User: What chemical problem does this site on the Replication protein A C-terminal domain-containing protein from Campylobacterota pose for a 63-residue minibinder?

Target: MKSSLKNKRNNSAAKSTARKPLSKDKQIDLTPKNEVKEMFINWFKKNNNIGQIMTKQDVVQNILTKLNAKQDDALEEAMNELKKDGLFEIKEDGVTLVLTKIC

Starting binder: PTTAKKRKIIRLLKKVTRIFRRLKLGGAAGPAAEAAIEQEVEAEVKKEEKALEAQIEQEEEEQ

Computed backbone of the complex, before any changes:
């Protein structure tokens, strides 16, 4: 058998391409961050009005006291993403969040 | 138990204060600004800690 694969018209390919993806690459563990984001959103949903405030004390008492270690590590990123998404802004006093988008 | 809870709250206040200041600046702060933020956070939390310590001392007298 001399040129078995030079004929590009021949499609009989008995190749067992057993490609088994044992697993997708590990998903990036965004779960703690997303959980923290949901906690803030749920808190604001109680009085879902633009201009609703959440003080530093409110954040501590209602959010931070309830976080596990993984969520605590993700807290700053979660808040940064919510601010970037336009959910809240920080007032000029530097100690109060203000809802800026209905959630 | 109550004193330990209040000390945890002080630690969490320090963390939140730091986060609020960093987010307000938008993350464009350099190393010198980060040091200034840390000084302001420590000063603000120290005032809040002093008030909370007075409450802890009063509660110990009641026990």
């Amino acid at each position: 058998m001399k040129s078995s694969l030079k004929n590009k018209r021949n499609n009989s390919a008995a190749k067992s391409t057993a490609r088994k993806p044992l697993s997708k690459d590990k998903q990036i563990d965004l779960t703690p961050k997303n959980e923290v984001k949901e906690m803030f959103i749920n808190w604001f949903k109680k009085n879902n009005n633009i201009g609703q405030i959440m003080t530093k004390q409110d954040v501590v008492q209602n959010i931070l006291t309830k976080l596990n270690a993984k969520q605590d590590d993700a807290l700053e990123e979660a808040m940064n993403e919510l601010k970037k998404d336009g959910l809240f802004e920080i007032k000029e006093d530097g100690v109060t969040l203000v809802l800026t988008k209905i959630c | 138990p109550t004193t330990a809870k209040k000390r945890k709250i002080i630690r969490l206040l320090k963390k939140v204060t730091r986060i609020f200041r960093r987010l307000k600046l938008g993350g464009a702060a350099g190393p010198a600004a980060e040091a200034a933020i840390e000084q302001e956070v420590e000063a603000e939390v120290k005032k809040e800690e002093k008030a909370l310590e007075a409450q802890i001392e009063q509660e110990e007298e009641e026990q």

Advisor: The site mixes nonpolar side chains with charged ones, so a binder has to cover greasy surface while leaving charges paired or in water. The starting binder's first helix lays Leu12, Leu13, Val16, Ile19, Phe20 and Leu23 across a target surface that includes Val60, Leu64, Met79 and Leu97. Its second helix offers Glu44 and Glu48 to target Lys56. All structures and outcomes here are computed, not measured.

User: What happens to affinity with L13Q, K15H and L23Y?

Advisor: Predicted affinity falls sharply. Originally, binder Leu13 rests against target Lys56 and Val60, binder Lys15 pairs with target Asp72, and binder Leu23 meets target Met79, Asn80 and Ile90. The mutant cannot be placed reliably, so no single change can be blamed. The starting sequence remains the working design, on which mutants are built until one improves on it.

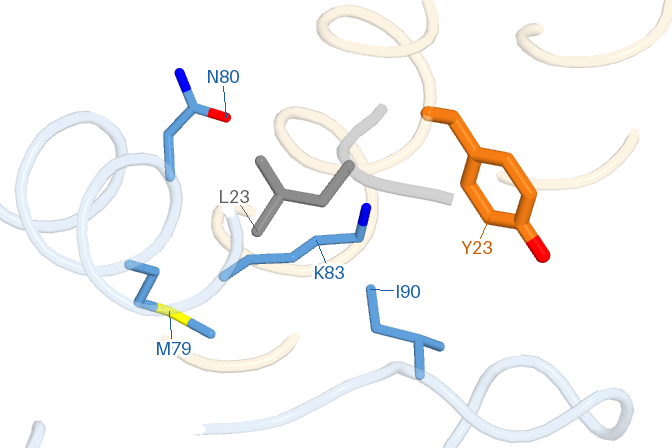
L23Y overlaid on the earlier pose, with the old side chain gray, the new one orange, and target Met79, Asn80, Lys83 and Ile90 blue. Only one of the repeated predictions is pictured each time, with dashes for its possible hydrogen bonds; some don't hold up in repeat predictions, and the text doesn't count them.

User: Would R22F with L23M make a stronger or weaker candidate?

Advisor: Neither; the prediction is about the same, so the working design stays. Binder Phe22 gives up arginine's salt bridge to target Glu76. Binder Met23 keeps target Met79 and trades Asn80 and Ile90 for Lys83 and Phe88, suggesting that a flexible nonpolar chain can substitute here.

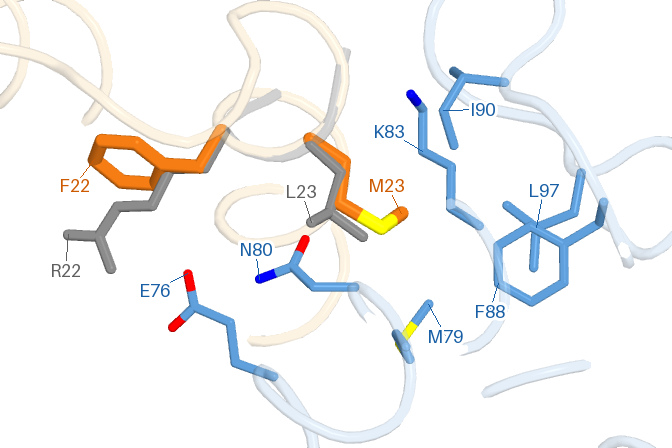
L23M and R22F near target Glu76, Met79, Lys83 and Phe88.

User: Is the effect of L12R, R22Q and E44A positive, negative or null?

Advisor: Null, as modelled, and none is kept. Binder Arg12 retains target Leu64 and Thr65 but loses Val60. The salt bridges from binder positions 22 and 44 disappear, while binder Gln55 gains a hydrogen bond to target Gln61. Those bridges may be dispensable, or their loss offset.

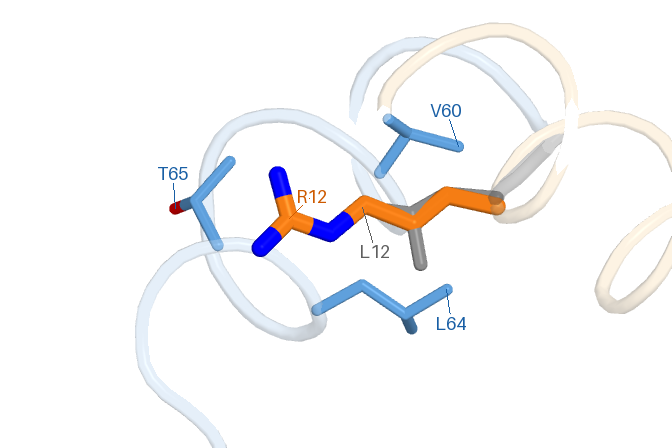
L12R beside target Val60, Leu64 and Thr65.

User: Are P1Q, L13K and F20L an upgrade?

Advisor: No, they are a large predicted downgrade and are dropped. Binder Pro1 has no lasting contact, but Leu13 covers target Val60, and binder Phe20 reaches target Val59, Met79 and Leu97, among others. Lost nonpolar coverage is a plausible cause, though the mutant has no dependable pose to confirm it.

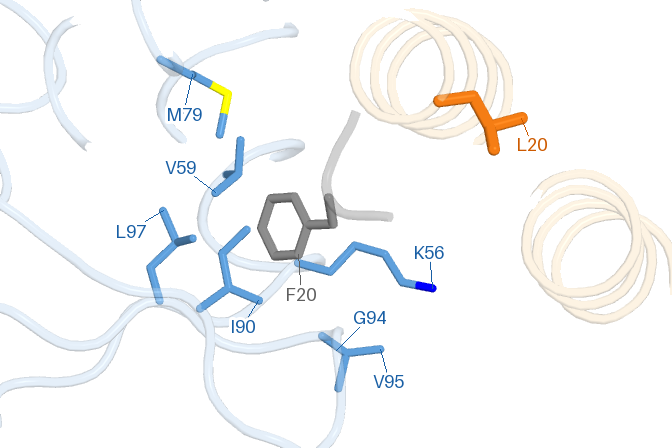
F20L overlaid on the earlier pose, near target Val59, Met79, Val95 and Leu97.

User: How does affinity respond to V16L, F20L and A29G?

Advisor: Computed affinity holds steady, leaving the working design unchanged. Binder Leu20 loses target Lys56, Val59 and Thr96 but gains Ile90, while binder Leu16 newly reaches target Val59 and Met79. The larger residue at 16 may fill space vacated at 20. Binder position 29, in a loop, has no stable contact either way.

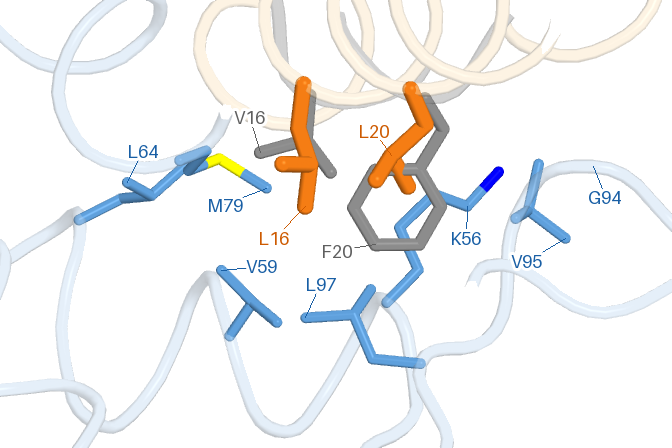
F20L and V16L among target Lys56, Val59, Leu64 and Met79.

User: Would V16T with F20Q bind more strongly or more weakly?

Advisor: Neither, by prediction, and they are not adopted. Binder Thr16 only grazes the surface that valine covers. Binder Gln20 still lies against target Met79, Val95 and Leu97 and hydrogen-bonds to the Thr96 backbone, which may compensate for placing a polar group there.

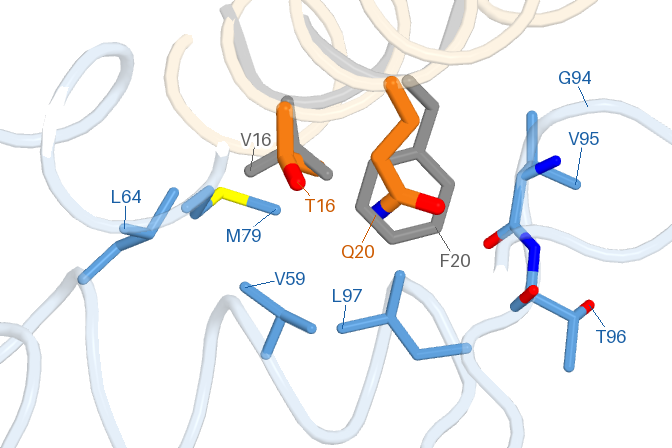
F20Q and V16T near target Val59, Met79, Thr96 and Leu97.

User: What is the net effect of L12I, L23D and K24A?

Advisor: Negative in the prediction, so they are discarded. No trustworthy pose emerges. Aspartate puts a charge where binder Leu23 meets target Met79, and alanine removes the long chain that binder Lys24 lays against target Ile90 and Glu92. Either could hurt, as could the altered branching at binder position 12.

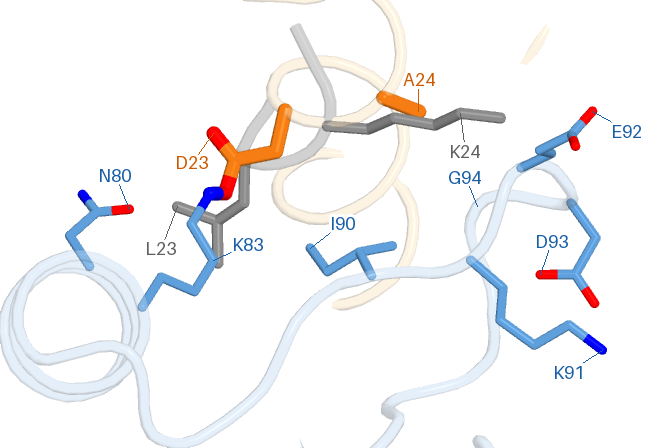
L23D and K24A with target Asn80, Lys83, Ile90 and Glu92.

User: Do V16I, T17I and R22S improve on the working design?

Advisor: No, they are a predicted sideways move and are set aside. Binder Ile16 shifts from target Lys56 and Val60 toward Val59 and Met79. Binder Ile17 replaces a hydrogen bond to target Lys56 with packing, and binder Ser22 replaces the salt bridge to target Glu76 with a hydrogen bond. The exchanges appear to balance.

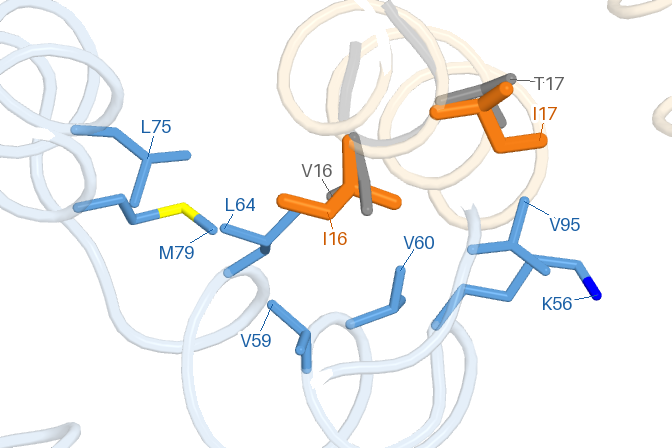
V16I and T17I near target Lys56, Val59, Leu64 and Met79.

User: What happens with T17E, R21K and A43K?

Advisor: Predicted affinity rises, and all three enter the working design. Binder Glu17 turns threonine's hydrogen bond with target Lys56 into a salt bridge and also touches target Val95. Binder Lys21 brushes the target loop from Asp93 to Val95, while binder Lys43 makes no lasting contact. The new charge pair is the likeliest contributor, though it is not tested alone, and the gain comes despite binder Lys15 and Lys24 losing hydrogen bonds to the target backbone.

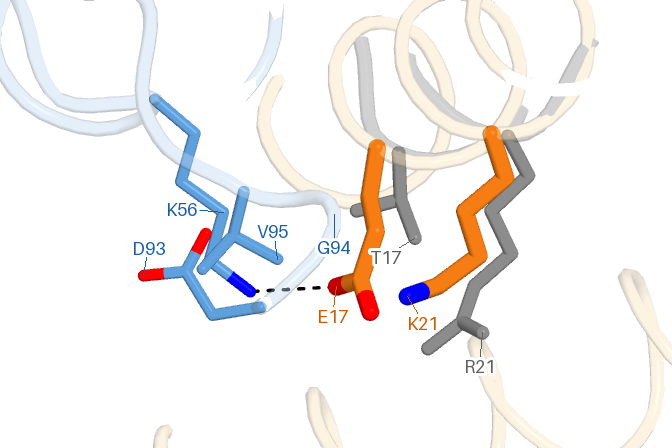
T17E and R21K beside target Lys56, Asp93, Gly94 and Val95.

User: Is the Q39A, E48D mutant a stronger or weaker candidate?

Advisor: Stronger, the modelling suggests, so both carry forward. Binder position 39 stays off the interface. Binder Asp48 keeps the salt bridge to target Lys56, and binder Glu44 regains its own, although binder Val16 and Glu17 each lose some packing. The shorter acid may help the carboxylates fit around that lysine.

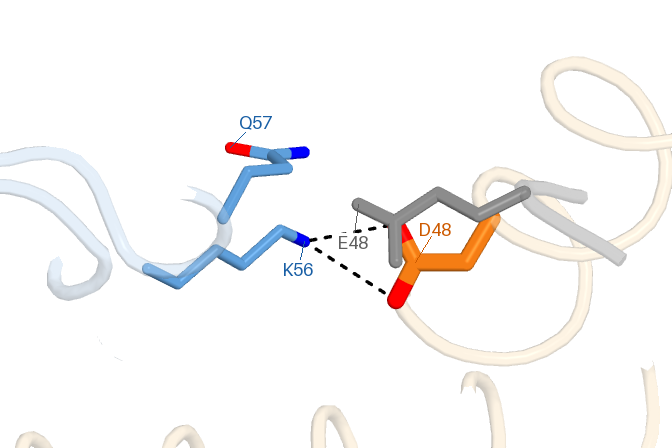
E48D near target Lys56 and Gln57.

User: Are L13K, F20L and A29G positive, negative or null together?

Advisor: Strongly negative, as computed, and none is kept. Binder Lys13 still meets target Lys56 and Val60, but binder Glu44 and Asp48 lose their bridges to that lysine, and binder Leu20 no longer reaches it. A positive charge next to target Lys56 may disrupt its pairing. F20L and A29G are tolerated alongside V16L, which casts suspicion on L13K, although V16L may be compensating in that earlier mutant.

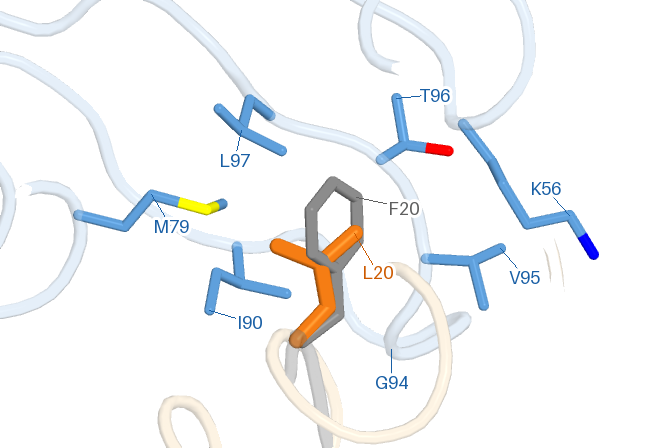
F20L among target Lys56, Met79, Ile90, Val95 and Leu97.

User: Are K8Y, V45T and E61Q an upgrade?

Advisor: Yes, they are a predicted upgrade and join the working design. None of these binder positions contacts the target consistently, before or after, so the contacts do not explain the gain.

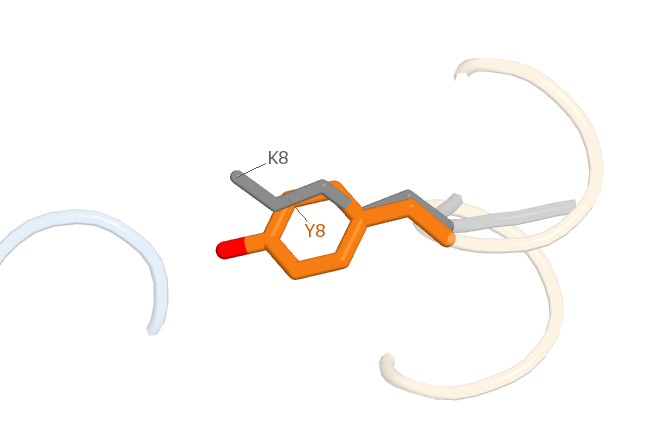
K8Y, with no target residue close enough to draw.

User: What do R11S and A29T do to affinity?

Advisor: It is expected to hold steady, and the working design stands. Neither binder position engages the target in either form. Binder Lys24 loses the salt bridge it now has with target Glu92, at no evident cost.

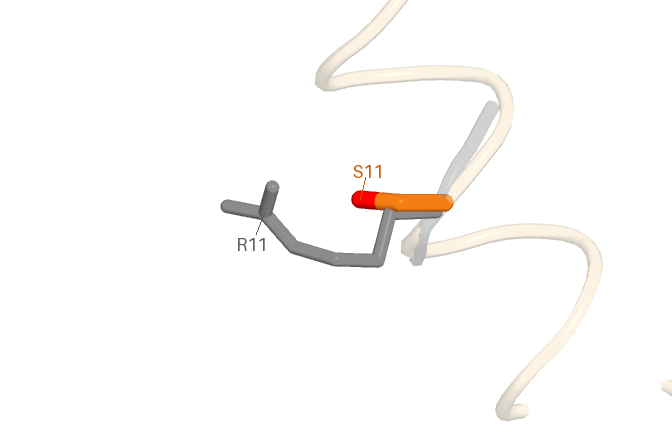
R11S, with no target residue near enough to show.

User: Would I19G with L23Y be stronger or weaker?

Advisor: Much weaker in the prediction, so both are dropped. Binder Ile19 covers target Leu75, Glu76 and Met79, whereas glycine scarcely reaches Glu76. Binder Tyr23 loses leucine's hold on target Met79 and Asn80, and the pose changes. Glycine removes packing and tends to destabilize helices, while tyrosine may be too bulky; their effects cannot be separated.

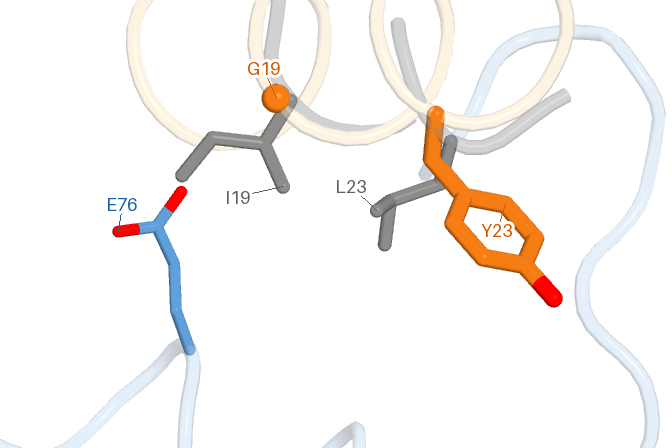
L23Y and I19G with target Glu76, the old binder overlaid on the new pose.

User: Which way do K15R, V16A and F20M move affinity?

Advisor: The computed effect is null, so they are not retained. Binder Arg15 keeps the bridge to target Asp72 and adds a hydrogen bond to its backbone. Binder Ala16 makes only glancing contact, but binder Met20 spans target Lys56, Val59, Ile90, Val95 and Leu97, apparently replacing much of the ring's coverage.

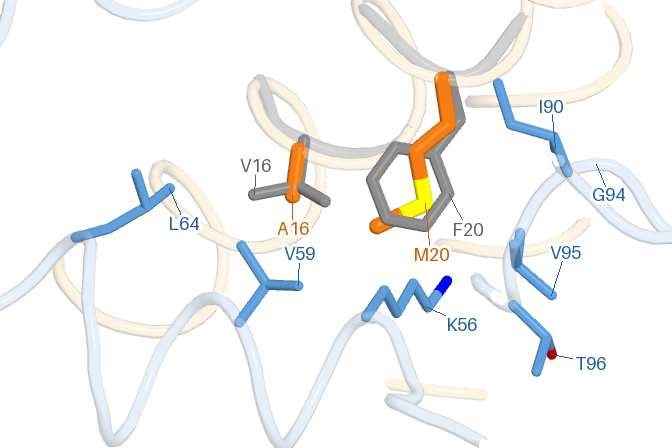
F20M and V16A near target Lys56, Val59, Ile90 and Val95.

User: Is L13Q with K21G a step up?

Advisor: No, it is a large predicted step down and is discarded. Binder Gln13 keeps target Lys56 and Val60 but loses Gln57. Binder Gly21 loses the hydrogen bond that lysine now makes to the backbone of target Gly94, and may loosen the helix. Every mutant replacing binder Leu13 with a polar residue fares far worse, which implicates that position without isolating it.

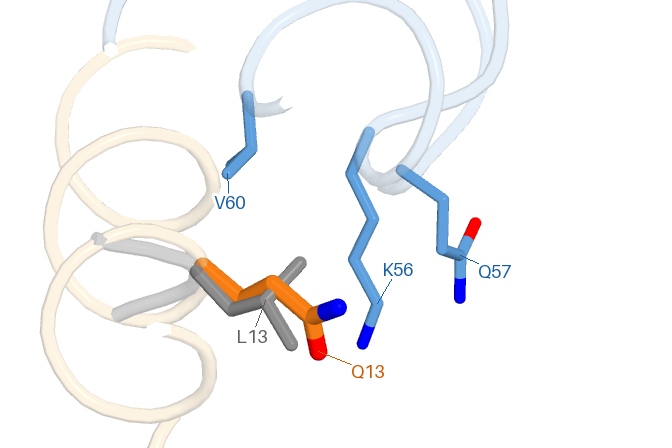
L13Q beside target Lys56, Gln57 and Val60.

User: What happens to affinity with V16Y, F20H and L23M?

Advisor: Modelled affinity falls steeply, and the working design stays. Binder Tyr16 and His20 gain hydrogen bonds to the target backbone around Val95, but position 16 loses target Leu64, and position 20 loses target contacts including Val59, Met79 and Leu97. Since L23M and the polar Thr16 and Gln20 pair are tolerated earlier, the trouble may lie in fitting two rigid polar rings together.

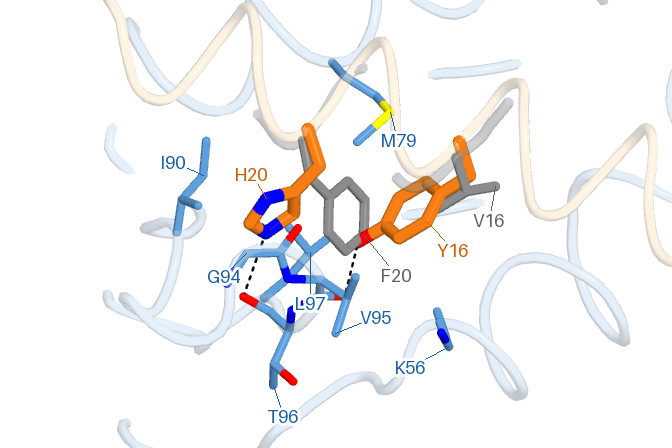
F20H and V16Y near target Met79, Gly94, Val95 and Thr96.

User: Which design is best overall?

Advisor: The one carrying K8Y, T17E, R21K, Q39A, A43K, V45T, E48D and E61Q. It is predicted to be far better than the start, with a confidently modelled interface.

Final binder: PTTAKKRYIIRLLKKVERIFKRLKLGGAAGPAAEAAIEAEVEKETKKDEKALEAQIEQEEQEQ

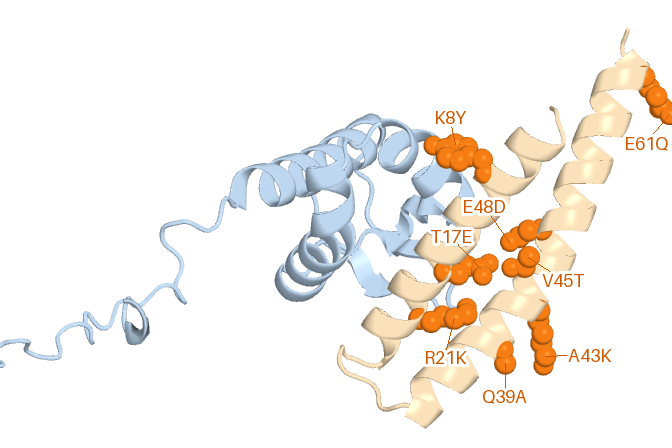
The final complex, with the target pale blue, the binder pale orange, and side chains that differ from the start as orange spheres.

User: What does this target want from a binder?

Advisor: The predictions favor a nonpolar helical face, with acids gathered around target Lys56. Binder Glu17, Glu44 and Asp48 supply those acids, while binder Leu13, Ile19, Phe20 and Leu23 carry much of the packing. Because changes come in groups, the preferences at each position are inferences.

On the binder, they favor leucine at 13, isoleucine at 19, and leucine or methionine at 23. Position 16 accepts small or aliphatic side chains, and position 20 accepts leucine, methionine or glutamine alongside a change at 16. Binder Lys15, Lys21 and Lys24 provide polar contacts with target Asp72, Gly94 and Glu92, whereas binder Arg22 appears replaceable.

The predictions disfavor binders with lysine or glutamine at 13, glycine at 19 or 21, aspartate or tyrosine at 23, or tyrosine at 16 paired with histidine at 20, even when that pair adds hydrogen bonds.